# Design review: a nanobody against a Cupriavidus DUF2188 protein

The starting design is a 121-residue nanobody (VHH) that sits across the strands and adjoining loops of a DUF2188 domain-containing protein from Cupriavidus. The structures and binding effects described here may be plausible, but all are computed and none is measured.

Target sequence: MGSNLHVVPYGNGWDVIHEGARYAESHHATQQAAISAATALARRKKVDLLVHAPDGSVRTFGCNVGPDLSAIAG

Starting design: QVQLVESGGGLVQAGGSLRLSCTASGYISSETTLAWYRQAPGKERELVAAISYIGMINYADSVKGRFTISRDNTKNTVSLQMDSLKPEDTAVYYCNAFRRGLGGEPGDDFWGQGTQVTVSS

Predicted complex (target, then binder):
């Protein structure tokens, strides 16, 4: 059983990180790139993905249902 | 340059409680992970509790349910409430502030000087 994944702002970009991890799995220049990487990883690890918006809101996506990038990126 | 100052250590009987505090002397960004580590004689330093930069809290298995980490951003302080203390909790406790650097920027890895916690039977 793996820990859920987060896409979260870090510096001028975005981290992909497991809950409880000290270090990110990866870091990306854009939210879309981070979401793409995190969606693939979440499906492989069979964990949920939590996507943090710049306004601080958080949306959760199950491992079989990726985020709709048009609804997130605008 | 940020300095971390720990307080609250001391001698306590088993079953007792102590509260450790760590105050930073400068700006600590929201990208910083704050943690408490401990080192007992003859052992390696180990993580006790952390508040990650995404706000998630982790505890070592040996302290879950007994210790509580908290952060007060208005006072630049991280605290560790230690309840139901056991002799095996005896150690020097260190505050740590870590921020990963990006794009050639050095990060931050600040350590306090440590505070002794001694739990007697």
């Amino acid at each position: 059983m793996g820990s859920n994944l987060h896409v979260v702002p870090y510096g001028n970009g975005w981290d992909v990180i497991h809950e409880g991890a000290r270090y990110a799995e990866s870091h990306h220049a854009t939210q879309q790139a981070a979401i793409s990487a995190a969606t693939a990883l979440a499906r492989r690890k069979k964990v949920d993905l939590l996507v943090h918006a710049p306004d601080g809101s958080v949306r959760t996506f199950g491992c079989n249902v990726g985020p709709d990038l048009s609804a997130i990126a605008g | 340059q940020v300095q971390l100052v720990e307080s609250g250590g001391g001698l306590v009987q088993a079953g007792g409680s102590l509260r450790l505090s760590c105050t930073a002397s400068g700006y600590i960004s929201s990208e910083t992970t704050l943690a408490w580590y401990r080192q007992a004689p003859g052992k390696e330093r180990e993580l006790v509790a952390a508040i990650s930069y995404i706000g998630m809290i982790n505890y070592a298995d040996s302290v879950k349910g007994r210790f509580t980490i908290s952060r007060d951003n208005t006072k630049n302080t991280v605290s560790l409430q230690m309840d139901s203390l056991k002799p095996e909790d005896t150690a020097v406790y260190y505050c740590n502030a870590f921020r990963r650097g990006l794009g050639g920027e050095p990060g931050d890895d600040f350590w306090g000087q440590g505070t002794q916690v001694t739990v007697s039977s």

Numbering runs sequentially along each chain, without an antibody scheme. The binder's E31 (CDR1), Y53 (CDR2), R100 and L102 (both CDR3) gather around target Y10, and R100 also forms a salt bridge with target D15. Further along CDR2, I54 covers target H6, V8 and I17, while M56 and N58 meet target E19 and G20, respectively. Binder F98 rests on target Y23, and framework Y37 hydrogen-bonds to target R22.

Each candidate is made from the current lead and compared with it, beginning with this design. All changes are in the binder.

## Candidate 1: E31Q + Y53H

With E31Q + Y53H in place, the binder is predicted to outbind the starting design. Q31 keeps the glutamate's contacts with target Y10 and the G11 backbone. H53 stays against target Y10 but gives up V8, I17 and D15, hydrogen-bonding to the P9 backbone instead.

Elsewhere, binder I54 trades target H6 for H52, binder M56 leaves target E19, and binder N96 gains a hydrogen bond to target R22. The smaller ring may let CDR2 settle differently, though neither change is tested alone. Both carry forward.

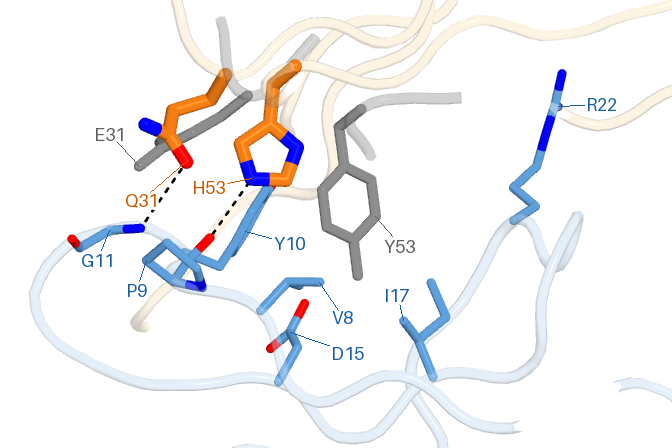
E31Q + Y53H near target P9, Y10, G11 and D15, with old side chains gray, new ones orange and target residues blue. Here and below, any dashes link polar atoms that lie close in one sampled model; the discussion ignores those that don't recur across predictions.

## Candidate 2: M56T

The prediction suggests that M56T, placed in the current lead, is highly unfavorable to binding. In the lead, M56 of CDR2 lies against target H6; the variant cannot be positioned reliably. Threonine is short and branched near the backbone, so it probably lacks the reach of a flexible methionine.

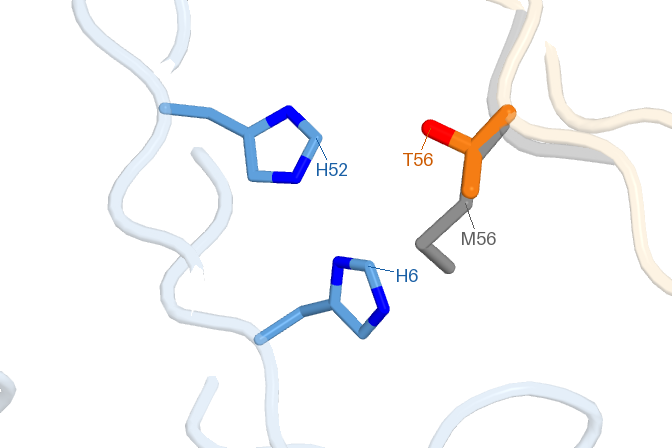
M56T beside target H6 and H52, overlaid on the earlier design's pose.

## Candidate 3: R100G

R100G, within CDR3, is predicted to disfavor binding to the target. The lead's arginine lies along target Y10 and Y23, pairs with D15, and hydrogen-bonds to Y10 through its backbone. No dependable pose emerges for the variant, but glycine can supply neither the charge nor the side-chain packing, and it may also loosen the loop.

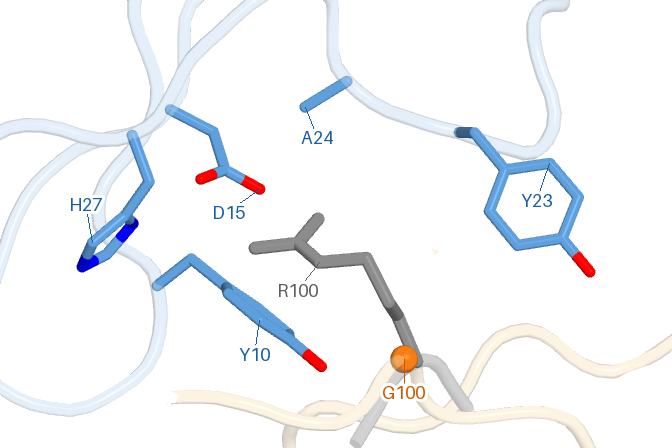
R100G with target Y10, D15 and Y23.

## Candidate 4: F98H

In silico, F98H should lower affinity for the target. F98 in CDR3 rests against target R22 and Y23, whose flat side-chain groups are natural partners for an aromatic ring. Histidine is smaller and more polar and may cover them less well, although the variant's placement is too uncertain to show this.

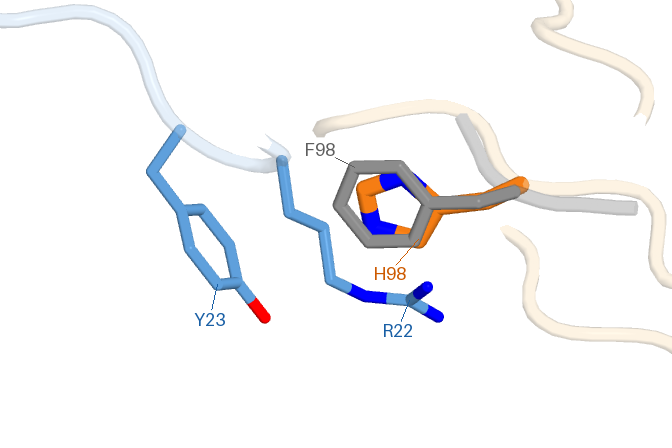
F98H next to target R22 and Y23.

## Candidate 5: Q31E + N58K

If Q31E + N58K is introduced, predicted binding stays about the same. E31 retains the contact with target Y10 and the hydrogen bond to the G11 backbone, and adds packing against G11. K58 meets target G20 as the asparagine does. Neither new charge finds a salt bridge, which may explain the indifference, though opposing effects could also cancel. The lead is unchanged.

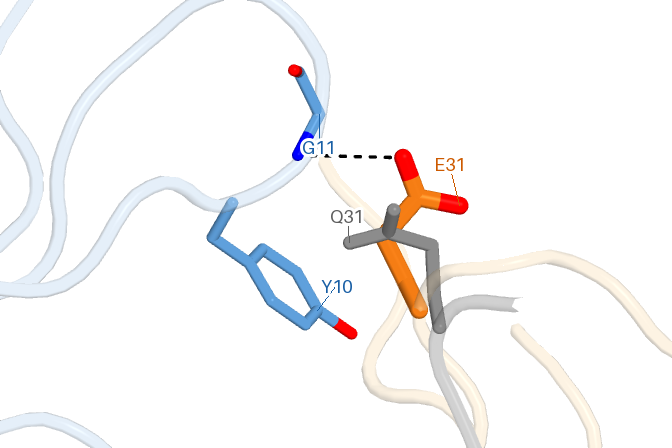
Q31E alongside target Y10 and G11.

## Candidate 6: N58E + L102G

Relative to the current lead, N58E + L102G is expected to be severely detrimental to binding. In the lead, N58 touches target G20 and L102 spans target Y10 and H27; the variant has no trustworthy pose. Glycine removes the leucine's nonpolar surface, while glutamate may bring an unwelcome charge near target E19. Either could account for the loss.

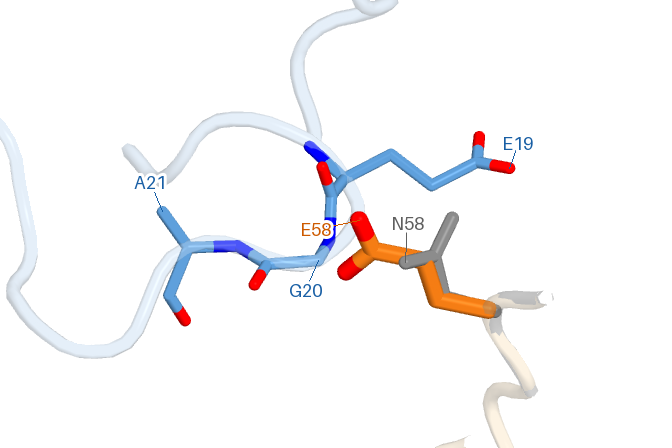
N58E near target E19, G20 and A21, superimposed on the earlier design's pose.

## Candidate 7: I54V + F98W

With I54V + F98W in place, the modelled binder appears to outbind the current lead. V54 keeps target V8 and H52 while losing P9. W98 lies on target R22 and Y23 as the phenylalanine does, and binder D109 loses its salt bridge to R22.

The broader indole may cover this loop more fully, or valine may fit the strands more comfortably; the pair does not separate these possibilities. Both changes enter the lead.

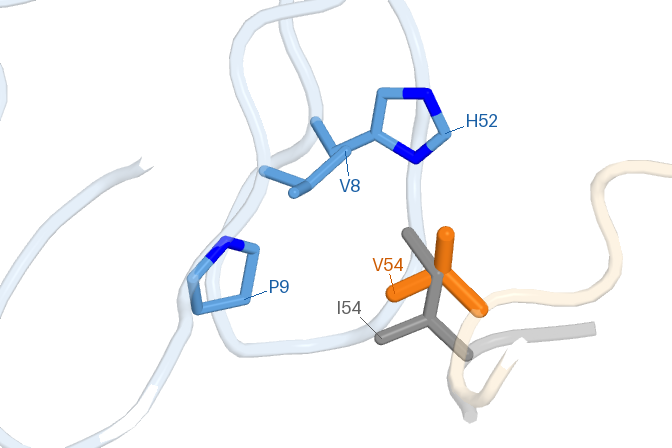
I54V with target V8, P9 and H52.

## Candidate 8: W98F + L102Q

It seems from the prediction that W98F + L102Q is unfavorable to binding. F98 keeps target R22 and Y23, and the salt bridge from binder D109 to R22 returns. Q102 still touches target Y10 but replaces packing against H27 with a hydrogen bond. The added polar contacts apparently do not repay the nonpolar surface lost at one or both positions.

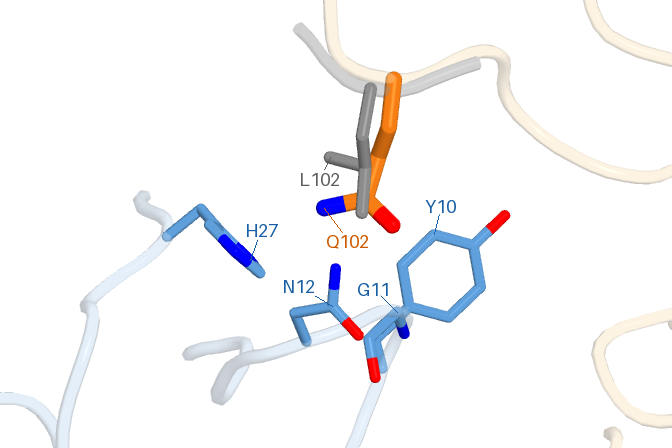
L102Q among target Y10, G11, N12 and H27.

## Candidate 9: R100K + L102N

R100K + L102N, within the binding region, strongly disfavors predicted binding. The lead's R100 and L102 both flank target Y10, reaching D15 and H27 respectively, and the variant finds no convincing placement. Lysine preserves the charge but lacks arginine's flat guanidinium group, while asparagine puts a polar amide in place of hydrocarbon. Keeping a positive charge at 100 is not enough in this pair.

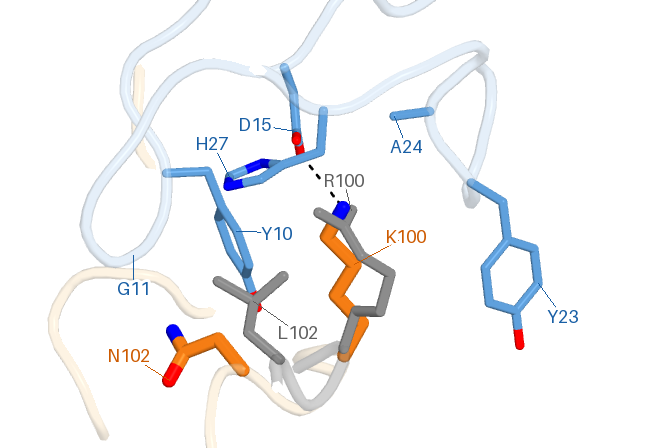
R100K + L102N around target Y10, D15 and H27.

## Candidate 10: W98I

In silico, W98I should sharply lower affinity for the target. The change removes the indole lying against target R22 and Y23, and the resulting pose is uncertain. Since isoleucine is also hydrophobic, the likely requirement here is a broad, flat face that a branched aliphatic group cannot offer.

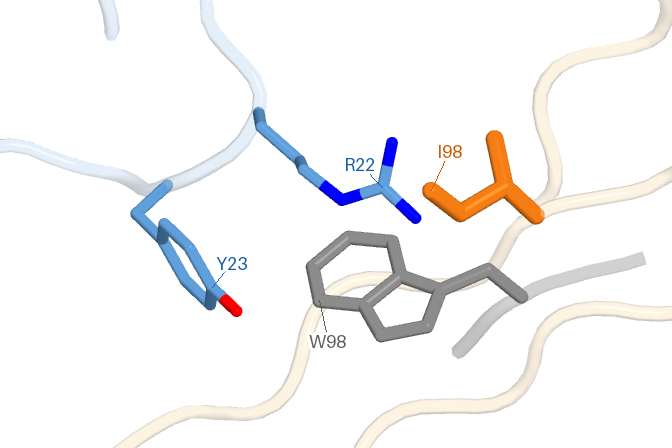
W98I beside target R22 and Y23.

## Candidate 11: R99Y + R100F

If R99Y + R100F is introduced, binding is predicted to weaken greatly. In the lead, R99 only grazes target Y10, whereas R100 lies against it and pairs with target D15. That makes the loss of R100 the more obvious suspect, but a double change without a reliable pose cannot settle the matter.

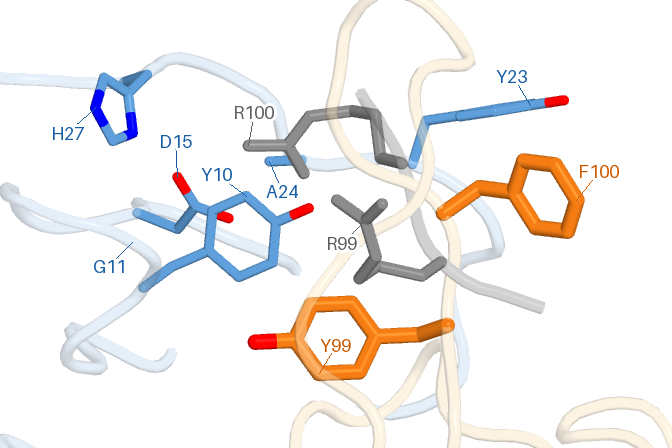
R99Y + R100F near target Y10, G11, D15 and Y23.

## Candidate 12: R100F

R100F alone is expected to be highly detrimental to binding relative to the current lead. A large loss therefore does not require R99Y. The variant's placement is again unresolved, but a phenyl ring cannot pair with target D15 and might cover that carboxylate without offering it a partner. This could explain why phenylalanine costs more than glycine does in the earlier lead.

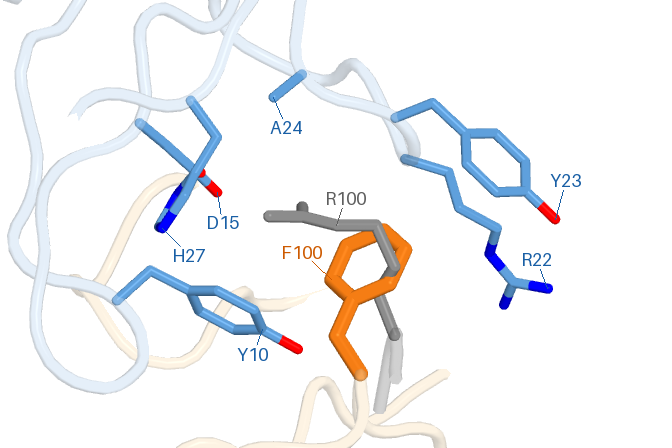
R100F laid onto the earlier design's pose, with target Y10, D15 and Y23.

## Candidate 13: V54T + W98V

With V54T + W98V in place, the binder is predicted to fall far short of the current lead. Threonine keeps valine's shape but brings a hydroxyl to the contact with target V8 and H52. Valine at 98 removes the ring from target R22 and Y23. No firm pose is available, and given the W98I result, W98V might explain the loss by itself, leaving the effect of V54T unknown.

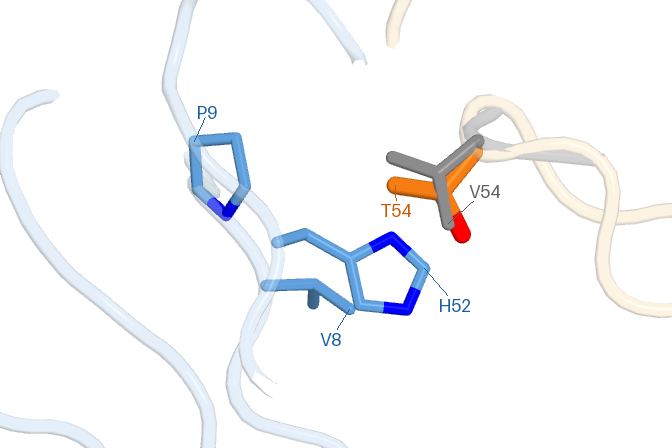
V54T overlaid on the earlier design's pose near target V8, P9 and H52.

## Candidate 14: V54L

Placed in the current lead, V54L seems highly unfavorable to computed binding. V54 fits against target V8 and H52, while the leucine variant cannot be placed with confidence. Size alone is a poor explanation, because earlier leads carry the equally large isoleucine. Valine and isoleucine both branch at the beta carbon, and leucine's more distant branch may suit this surface badly.

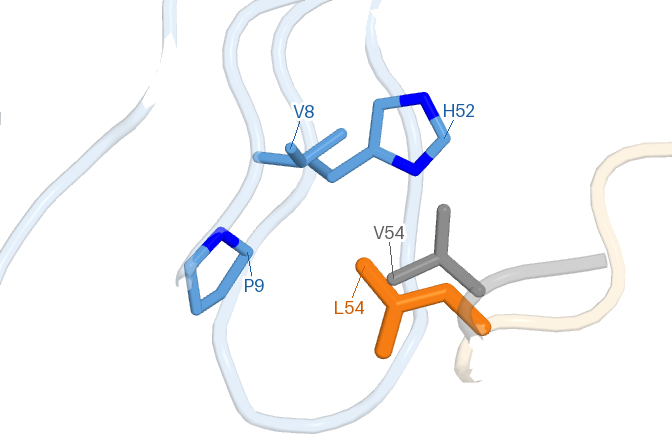
V54L facing target V8, P9 and H52.

## Candidate 15: N58D + R100P

N58D + R100P, spanning CDR2 and CDR3, is predicted to disfavor binding strongly. The lead's N58 hydrogen-bonds to the backbone of target G20, and aspartate lacks the amide's donor group. Proline removes the charge that pairs with target D15 and may disturb the backbone hydrogen bond to Y10. With no credible pose, the loss cannot be divided between them.

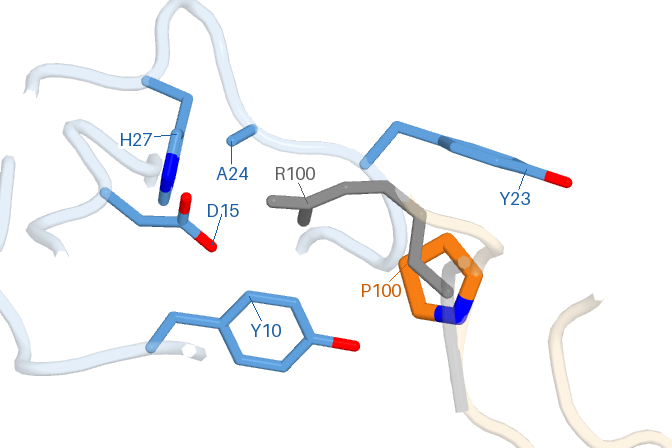
R100P superimposed on the earlier design's pose, with target Y10, D15 and Y23.

## Candidate 16: L102F

In silico, L102F should reduce affinity for the target. Leucine rests against target Y10 and H27, but phenylalanine leaves both and meets G11 instead. The larger, rigid ring apparently fits poorly where leucine sits, suggesting that shape matters here as well as hydrophobicity.

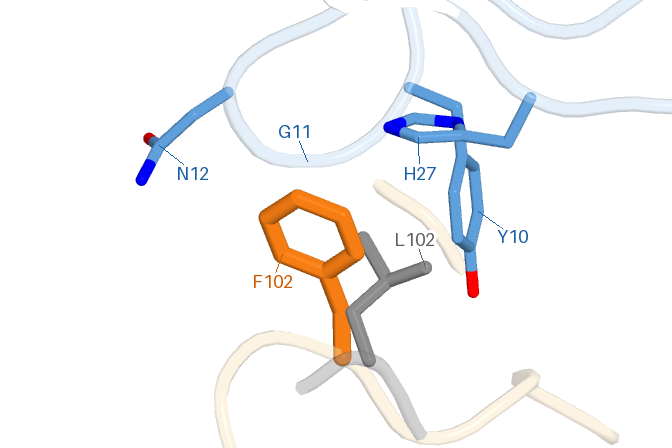
L102F with target Y10, G11, N12 and H27.

## Candidate 17: R99G + L102F

If R99G + L102F is introduced, modelled binding weakens drastically. G99, like the arginine, only brushes target Y10, while F102 loses Y10 and H27 and merely skims target N12. The drop exceeds that of L102F alone, so R99G seems to add harm in this setting. Its own contacts do not explain why; glycine may make CDR3 too flexible.

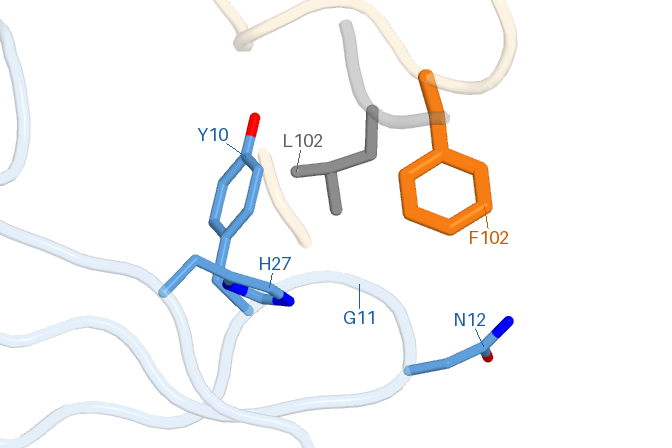
L102F in the double variant, near target Y10, G11, N12 and H27.

## Candidate 18: N96E

Relative to the current lead, N96E is expected to benefit binding. At the base of CDR3, the asparagine's hydrogen bond to target R22 becomes a salt bridge. Glutamate adds reach and a complementary charge, which plausibly suits an arginine no longer paired with binder D109. This isolated change is carried forward.

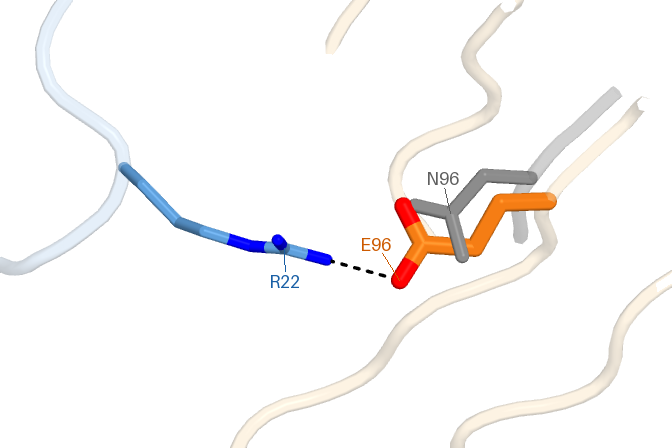
N96E opposite target R22.

## Candidate 19: V54L

With V54L placed in the lead that now carries E96, the binder is predicted to underperform that lead by a wide margin. L54 touches target V8 and P9 just as V54 does, so the contacts do not explain the loss. The agreement with the earlier V54L candidate supports a poor fit for leucine's shape.

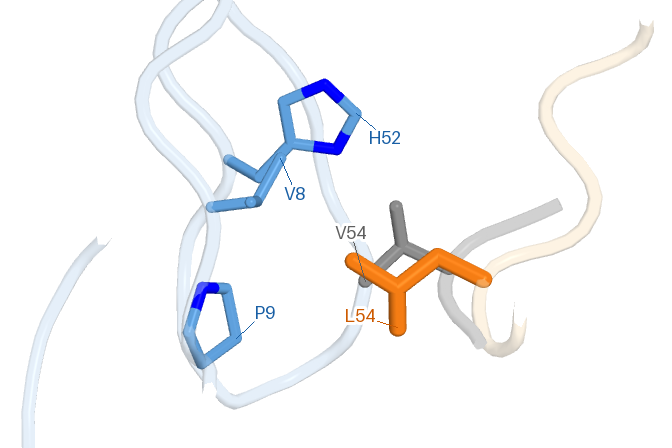
V54L in the E96 background, beside target V8, P9 and H52.

## The resulting design: E31Q + Y53H + I54V + N96E + F98W

Candidate 18 is the best design overall. Its predicted binding is far better than that of the starting design, and its modelled interface is moderately confident.

Final sequence: QVQLVESGGGLVQAGGSLRLSCTASGYISSQTTLAWYRQAPGKERELVAAISHVGMINYADSVKGRFTISRDNTKNTVSLQMDSLKPEDTAVYYCEAWRRGLGGEPGDDFWGQGTQVTVSS

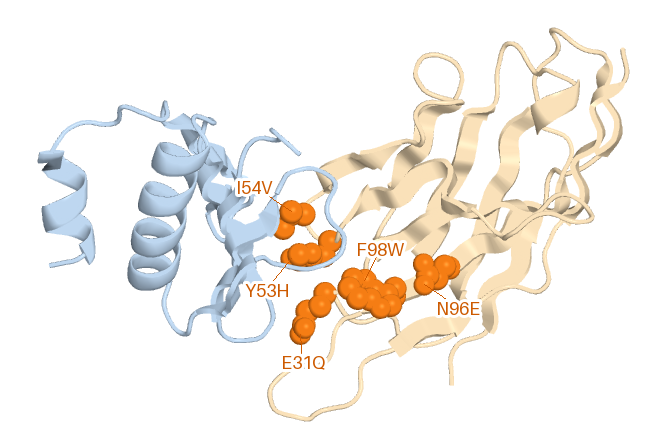
The whole final complex, with the target pale blue, the binder pale orange and side chains that differ from the start as orange spheres.

## What this target wants from a binder

Around target Y10, the predictions favor arginine at binder position 100, where it combines packing with a salt bridge to target D15, and leucine at 102, where it also reaches target H27. At target R22 and Y23, they favor a broad aromatic side chain at binder 98 and glutamate at 96, with framework Y37 also hydrogen-bonding to R22. Tryptophan occupies 98 in the best design, though its advantage over phenylalanine is never isolated.

On the target's strands, they favor a beta-branched hydrophobic residue at binder 54, against V8 and P9, and methionine over threonine at binder 56, against H6 and H52. Binder H53 and N58 hydrogen-bond to the target backbone, and Q31 lies on target Y10 and G11. These positions are tested only in pairs, with glutamate at 31 and lysine at 58 tolerated together.

The predictions argue against replacing binder R100, putting histidine or a branched aliphatic residue at 98, or using leucine at 54 or phenylalanine at 102. Glycine at 99 and glycine or polar residues at 102 also look risky, although that evidence comes from combined changes.